# Fitting a minibinder to a putative pre-16S rRNA nuclease

The surface this binder covers is mostly helical, with the edges of a few strands alongside. Hydrophobic side chains run through its middle, and polar and charged groups line its rim. It belongs to a putative pre-16S rRNA nuclease from Ichthyocystis, and the sequence used here may be a single domain of that protein.

Target sequence: MFMLDLPKINTMIGIDCGLKRTGVCLGNALTKTTSPLTTIRHTDKNRFLDQLDCLIKIWQPQLIVVGCPSSNTRMADHCRSIAVDIEMRCKIKCLIHEEDLSSWEAESYLKQRIKINKNNKFIVDMVSAQIILQSFINEHLG

The binder is an 85-residue helical miniprotein that meets the target with its first two helices.

Starting design: NEEDEEMIEYILVALEVIEAFMERIVDSLNYNIFMGAKNFLDQLEQMADENPEVKKEVKKQVKKLKKLAKEMEKELKKKIKKKKQ

Predicted structure:
């Protein structure tokens, strides 16, 4: 794994890639906090990359952290493919953070606990990205 | 107001997601993502504390989850120690 010099990084974007949606959050390496940004629908790959590039131009992150479930090979391949596409199209460093839980894995459990609707679903996606990015920050900054 | 209501909804949904993650994480023995979820919970508490109207609506749920997270962390550490033996 490539080891970053994280004191040089102030702003990060974390993403939790699903097949239909990607939750997106912002990370602050100085305060070691995260905040929600948006959820991007996967209507087509070029639009996804354009929307993400727009966020990159607005927030000027030095790093994208892509959550990758270690126990689900199909989703892991999906996440790795997205990371490659982001690096090539948006010309920004992507790191894979391998963790087992993503928004889509949690969603079925959450349906047993709360009523999920169109609005809550987007919040779930963004919060899942926040948890993943917070895990990265804790492991590498903390 | 509307901004307060949106923040309350975000925090309440986030607390449910954190709890779900922590329950799944204890079974999978992933200490790093558990601590990420716990630190995010601390951030949500701080966010709520800065806004009295938000704090009033979520304080009980935050305290409940912090207590549960403390108990789950002890359980997680115990399970990890057994696996390494």
């Amino acid at each position: 794994m490539f080891m970053l010099d994280l004191p040089k990084i102030n702003t990060m974007i974390g993403i939790d890639c699903g097949l239909k949606r990607t939750g997106v959050c912002l990370g602050n390496a100085l305060t070691k906090t995260t905040s929600p940004l948006t959820t991007i629908r996967h209507t087509d790959k070029n639009r996804f990359l354009d929307q993400l590039d727009c966020l990159i131009k607005i927030w000027q992150p030095q790093l994208i952290v892509v959550g990758c479930p270690s126990s689900n090979t199909r989703m892991a391949d999906h996440c790795r493919s997205i990371a490659v596409d982001i690096e090539m199209r948006c010309k920004i460093k992507c790191l894979i953070h391998e963790e087992d839980l993503s928004s889509w894995e949690a969603e079925s459990y959450l349906k047993q606990r709360i009523k999920i609707n169109k609005n809550n679903k987007f919040i779930v996606d963004m919060v899942s990205a926040q948890i993943i990015l917070q895990s990265f920050i804790n492991e590498h900054l903390g | 107001n509307e901004e307060d209501e949106e923040m309350i909804e975000y925090i309440l949904v986030a607390l449910e997601v954190i709890e779900a993650f922590m329950e799944r994480i204890v079974d999978s023995l992933n200490y790093n993502i558990f601590m990420g979820a716990k630190n995010f919970l601390d951030q949500l508490e701080q966010m709520a504390d800065e806004n009295p109207e938000v704090k009033k609506e979520v304080k009980k749920q935050v305290k409940k989850l912090k207590k549960l997270a403390k108990e789950m962390e002890k359980e997680l550490k115990k399970k990890i120690k057994k696996k390494k033996q």

All structures and outcomes here are computed, so every change in binding is a prediction rather than a measurement. Each trial makes one or two replacements in the template, the best design up to that point, and is judged against it.

## Helix 3 and the target-facing helices

Trial 1, Glu57Lys, performs about as well as the template in silico. The position lies on binder helix 3, where neither side chain keeps a steady contact with the target, which probably explains why reversing the charge matters so little. The starting design remains the template.

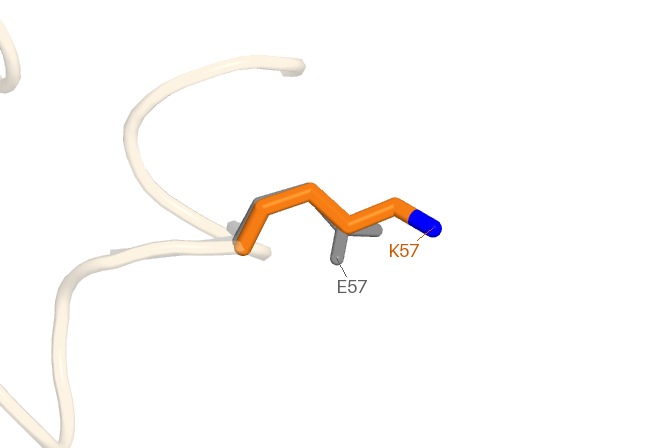
Glu57Lys, with the old side chain in gray and the new one in orange; target residues are blue in close-ups, but none is near enough to appear here. Here and below, any dashes link polar atoms that lie close in one sampled model; the text goes by what most predictions agree on, which may be fewer bonds.

In trial 2, Tyr10Leu, the modelled interface deteriorates sharply. On binder helix 1, Tyr10 rests against target Pro36 and Val127 and hydrogen-bonds to target Gln130. Leucine is hydrophobic but has neither the ring nor the hydroxyl, and the variant cannot be placed reliably on the target.

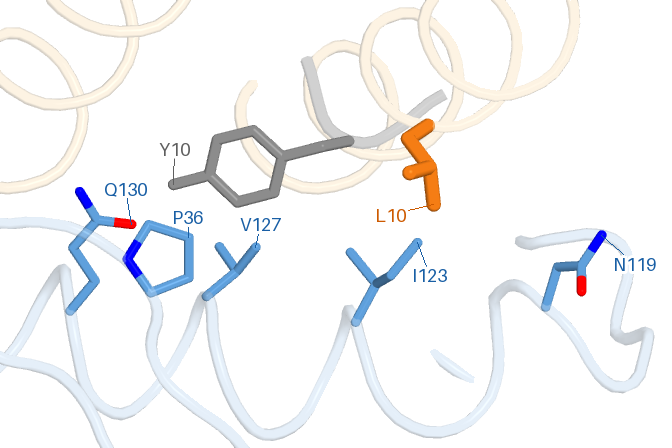
Tyr10Leu among target Pro36, Asn119, Ile123, Val127 and Gln130.

Trial 3 makes Ser28Asp, which underperforms in silico. The helix 1 serine only grazes target Asp100, while the aspartate finds no lasting partner, and the backbone of binder Met35 loses its hydrogen bond to target Asn138. Repulsion between the two carboxylates is one plausible cause.

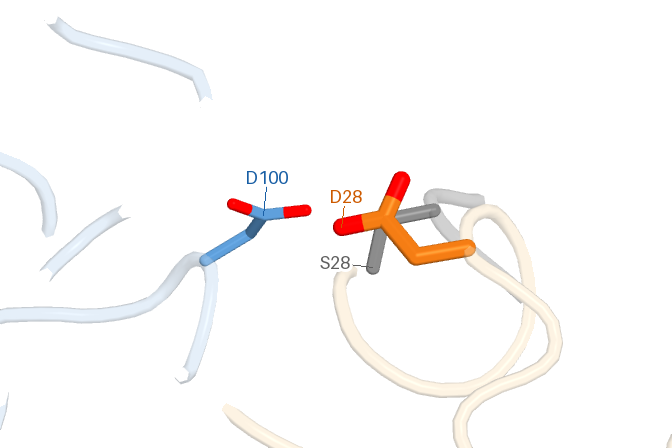
Ser28Asp beside target Asp100.

With Ala37Tyr in trial 4, the design underperforms by a wide margin in silico. The alanine, on binder helix 2, sits just within reach of target Ile131, and with tyrosine there no dependable binding pose emerges. The likely reading is that a space suited to a methyl group cannot hold an aromatic ring.

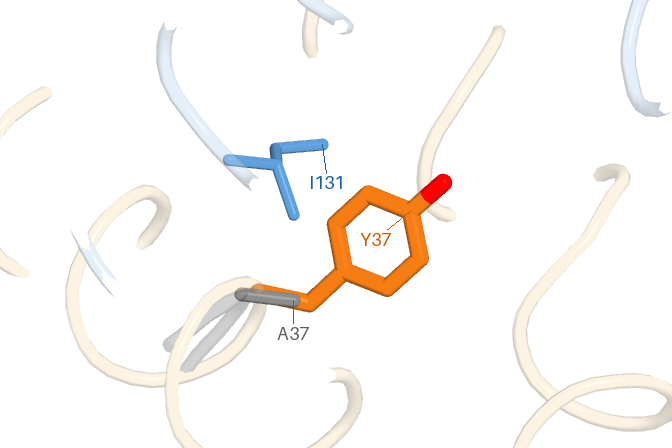
Ala37Tyr laid onto the earlier design's pose, next to target Ile131.

## The start of helix 1

Trial 5 combines Tyr10Phe with Arg24Tyr, and the modelled interface deteriorates. Phenylalanine keeps the contacts with target Pro36 and Val127 and adds Ile123, but it cannot hydrogen-bond to target Gln130. Farther along helix 1, the arginine touches target Leu101, whereas the new tyrosine also reaches Ala106 and Tyr109. The extra packing may fail to repay the lost bond, although this trial cannot separate the two replacements.

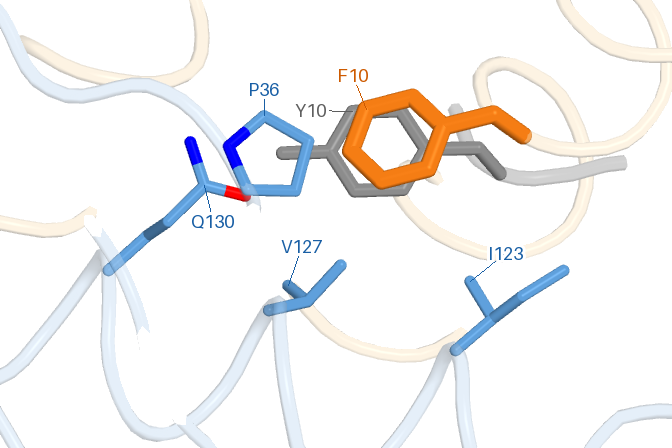
Tyr10Phe with target Pro36, Ile123, Val127 and Gln130.

Tyr10Ile, in trial 6, underperforms severely in silico. As with leucine, no trustworthy pose is found. A branched aliphatic side chain seems unable to stand in for a flat ring that lies on target Pro36 and Val127 and carries a hydroxyl to Gln130.

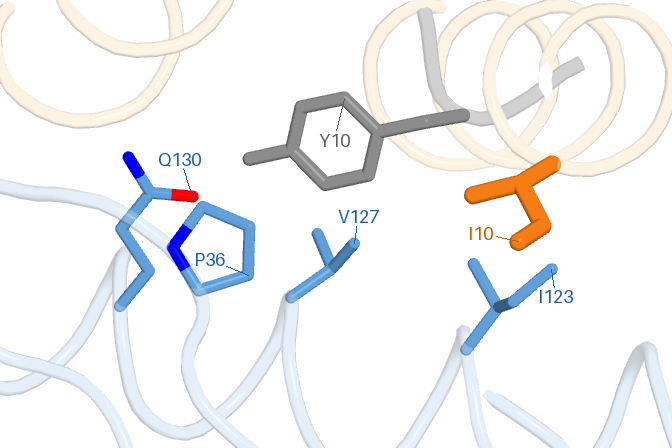
Tyr10Ile facing target Pro36, Ile123, Val127 and Gln130.

Trial 7 brings Glu9Asp, and the modelled interface deteriorates. The binder's glutamate hydrogen-bonds to target Asn119 and leans on target Ile123, while aspartate merely brushes Ile123. Since the charge is the same, the missing methylene and shorter reach are the probable cause.

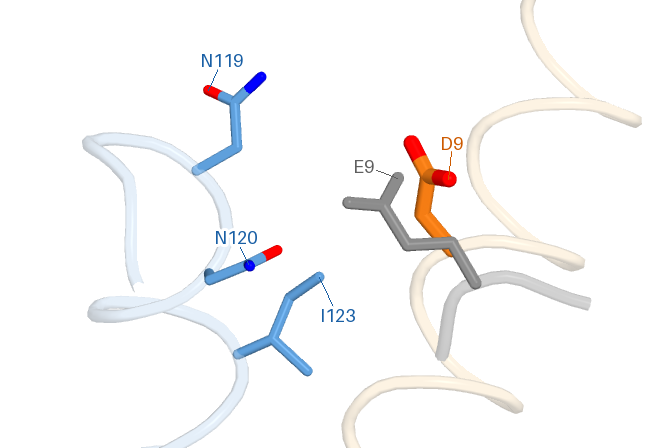
Glu9Asp near target Asn119, Asn120 and Ile123.

## Along helix 2

Trial 8 pairs Ile33Lys with Phe40Ser, and the pair underperforms in silico. The binder's isoleucine contacts target Glu99 and Ser135, of which lysine keeps only Glu99. The phenylalanine covers target Val127, Gln130 and Ile131, whereas serine scarcely reaches Gln130, Ile131 and Gln134. A small polar group may leave this partly hydrophobic patch poorly covered.

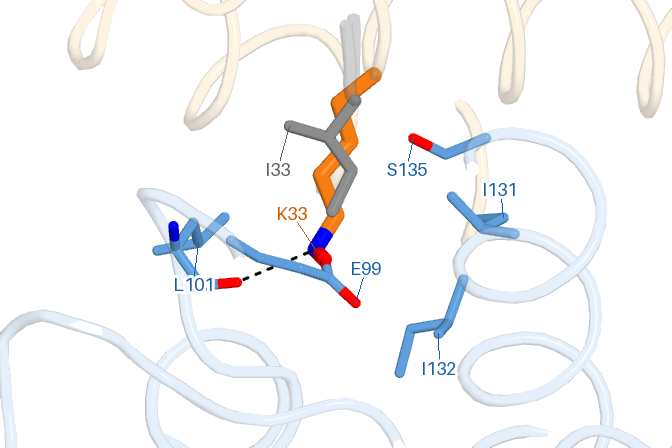
Ile33Lys with target Glu99, Leu101, Ile131, Ile132 and Ser135.

Trial 9 makes Ile33Lys alone, and it outperforms the template in silico. Lysine again keeps target Glu99 and gives up Ser135, and a positive side chain plausibly suits that acidic neighbour better than a hydrocarbon does. The gain comes despite the loss of the hydrogen bond from binder Met35 to target Asn138, and it points to Phe40Ser as the liability in trial 8. Lys33 is carried into the new template.

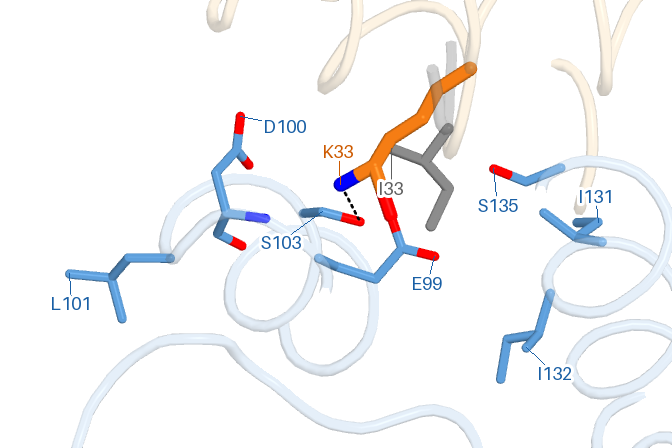
Ile33Lys amid target residues including Glu99, Asp100, Ile131 and Ser135.

## Around target Val127 and Gln130

Trial 10 tests Tyr10Phe by itself, and the modelled interface deteriorates greatly. The ring still lies against target Pro36 and Val127, and it picks up Ile123, but the packing and hydrogen bond with target Gln130 are gone. Only a hydroxyl has been removed, which strongly suggests that this group matters for predicted binding.

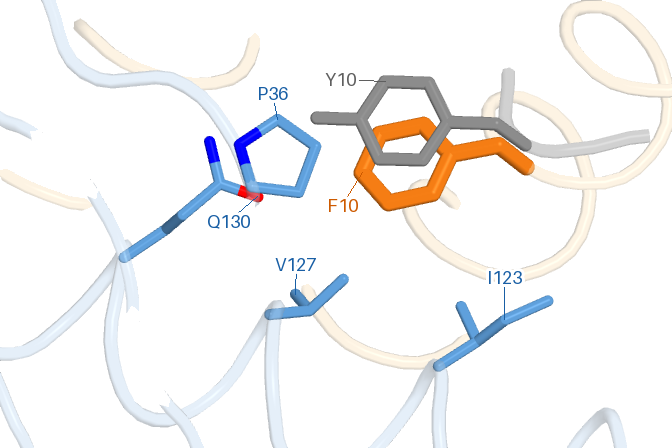
Tyr10Phe against target Pro36, Ile123, Val127 and Gln130.

In trial 11, Tyr10Met underperforms heavily in silico. The tyrosine's contacts with target Pro36, Val127 and Gln130 give way to a complex too uncertain to interpret. Methionine is long and flexible, but that apparently does not make up for a rigid ring with a polar tip.

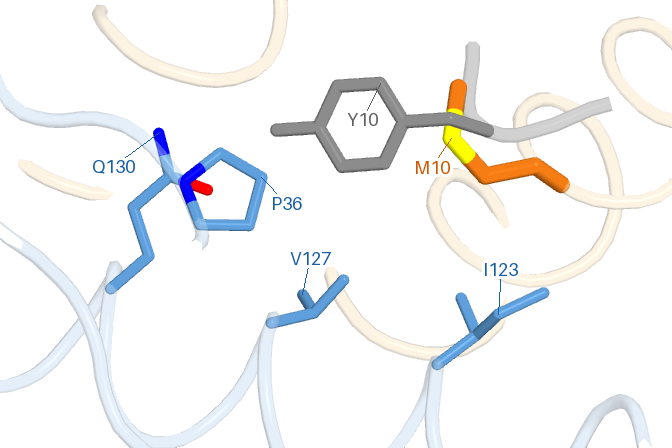
Tyr10Met beside target Pro36, Ile123, Val127 and Gln130.

Trial 12 introduces Ala14Tyr, and the modelled interface deteriorates markedly. Like the helix 1 alanine, the new tyrosine touches target Val127, and it adds a hydrogen bond to Gln130. One turn away, however, binder Tyr10 loses its packing against target Pro36 and Val127. The new ring appears to crowd its neighbour, so a replacement can gain a bond and still cost the design as a whole.

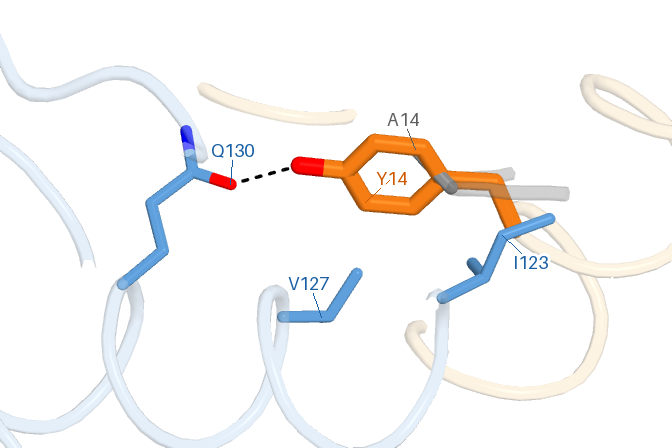
Ala14Tyr with target Ile123, Val127 and Gln130.

With Phe40Val in trial 13, the modelled interface improves. The binder's phenylalanine spans target Val127, Gln130, Ile131 and Gln134, while valine holds just Gln130 and Ile131. Meanwhile binder Lys33 and Ala37 settle against target Ile131, and binder Tyr10 reaches target Ile123, though binder Glu9 and Ala14 lose some packing. Valine may let helix 2 sit closer while keeping the hydrophobic character that serine lacks. Val40 joins the template.

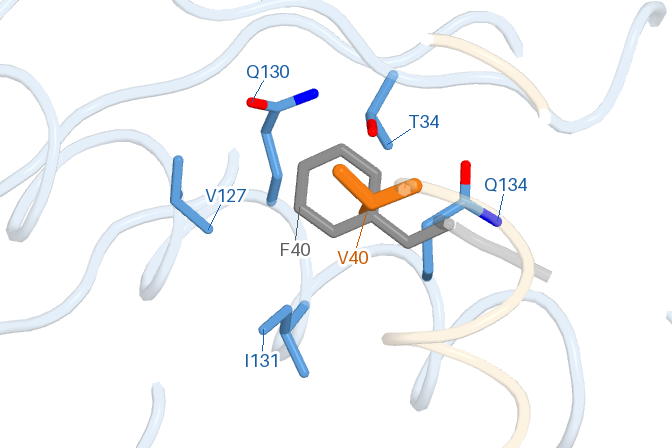
Phe40Val among target Thr34, Val127, Gln130, Ile131 and Gln134.

## Helix 2 and the polar rim

Trial 14 makes Asn32Lys and Gly36Ala together, and the variant outperforms the template in silico. The binder's asparagine skims target Ser135, Asn138 and Glu139, and lysine retains only a faint contact with Glu139. Where glycine hardly meets the target, alanine fits against its Gln134 and Ser135. Elsewhere, binder Glu16 gains a salt bridge to target Lys118.

Alanine could fill a small gap and steady the helix, and lysine could complement the nearby acid, but neither is tested alone. Both pass into the template.

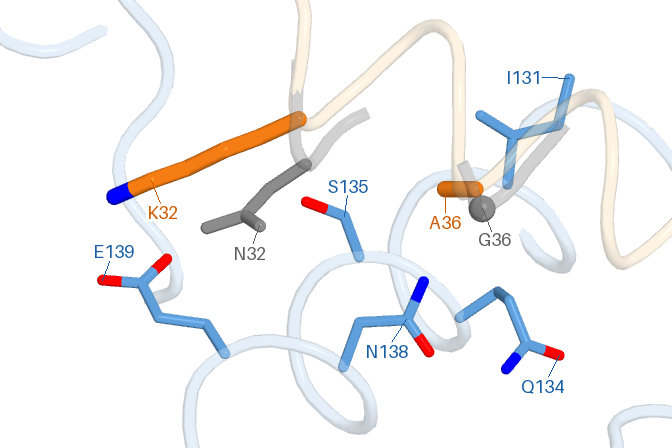
Gly36Ala and Asn32Lys with target Ile131, Gln134, Ser135, Asn138 and Glu139.

Gln43Arg, in trial 15, leaves the modelled interface about as good as before. The binder's glutamine rests on target Thr33 and hydrogen-bonds to Thr34, including its backbone, and to Gln134. Arginine stays on target Thr33 but bonds to Ser35 instead. One polar arrangement seems to substitute for the other, and the template keeps Gln43.

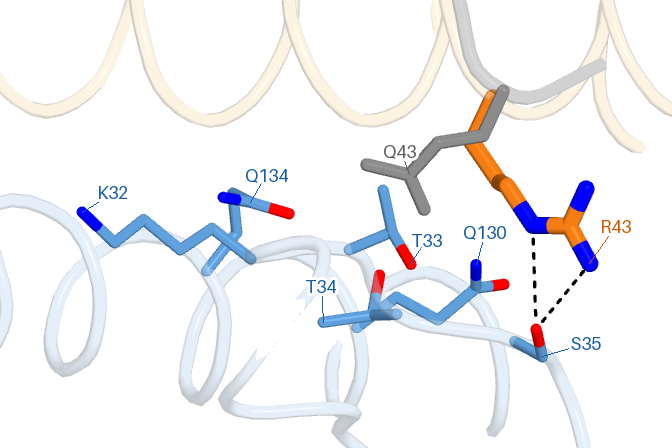
Gln43Arg near target Lys32, Thr33, Thr34, Ser35, Gln130 and Gln134.

Trial 16 couples Ile25Val with Ala36Met, and the result underperforms in silico. On binder helix 1, valine loses the isoleucine's glancing contact with target Glu107. Methionine keeps the alanine's contacts with target Gln134 and Ser135 and extends to Asn138, but the whole binder shifts. Some contacts form near the start of helix 1, while binder Glu16 loses its salt bridge and binder Phe21 leaves target Leu110 and Lys111. Methionine's bulk may drive the shift, though the valine cannot be ruled out. Neither replacement is kept.

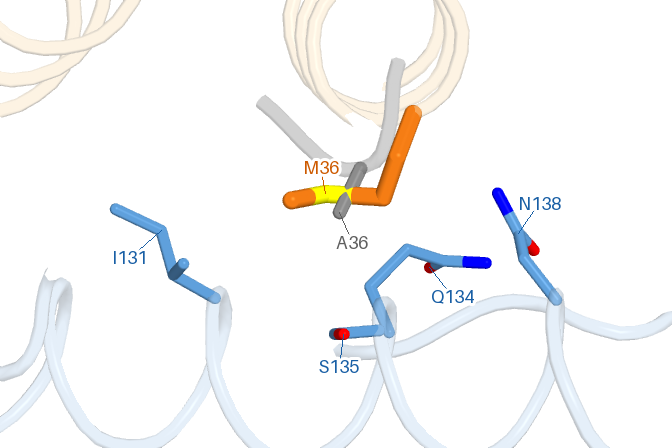
Ala36Met beside target Ile131, Gln134, Ser135 and Asn138.

## The whole interface

The best design overall comes from trial 14 and carries Asn32Lys, Ile33Lys, Gly36Ala and Phe40Val, all on helix 2. It far outperforms the starting design in silico, and its interface is predicted with confidence.

Final design: NEEDEEMIEYILVALEVIEAFMERIVDSLNYKKFMAAKNVLDQLEQMADENPEVKKEVKKQVKKLKKLAKEMEKELKKKIKKKKQ

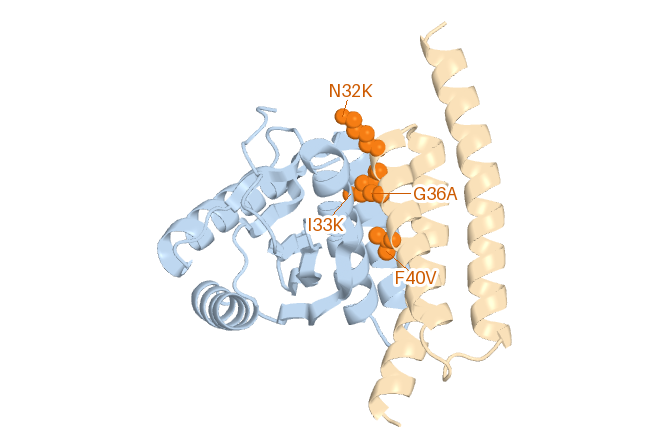
The final complex, with the target in pale blue, the binder in pale orange and the side chains that differ from the start as orange spheres.

On binder helix 1, the predictions favor a tyrosine at position 10, with its ring on target Pro36 and its hydroxyl bonded to target Gln130. They also prefer the reach of glutamate over aspartate at position 9. Binder Val13, Val17, Ala20 and Phe21 cover the target's hydrophobic stretch, including Leu110, Ile114, Ile123, Val127 and Ile131, although no trial varies them.

On binder helix 2, the predictions favor lysine at position 33, which ends up in salt bridges with target Glu99 and Glu107. Compact nonpolar side chains suit the face opposite target Ile131 and Gln134: valine at 40, alanine at 37 and alanine at 36, the last introduced together with binder Lys32. Position 43 accepts either glutamine or arginine as a hydrogen-bonding partner for the rim.

The binder replacements to avoid, by these predictions, are phenylalanine or aliphatic residues at 10, bulky rings at 14 and 37, aspartate at 28, serine at 40 and possibly a long side chain at 36. The modelled target prefers a close fit with well-placed polar groups to added bulk.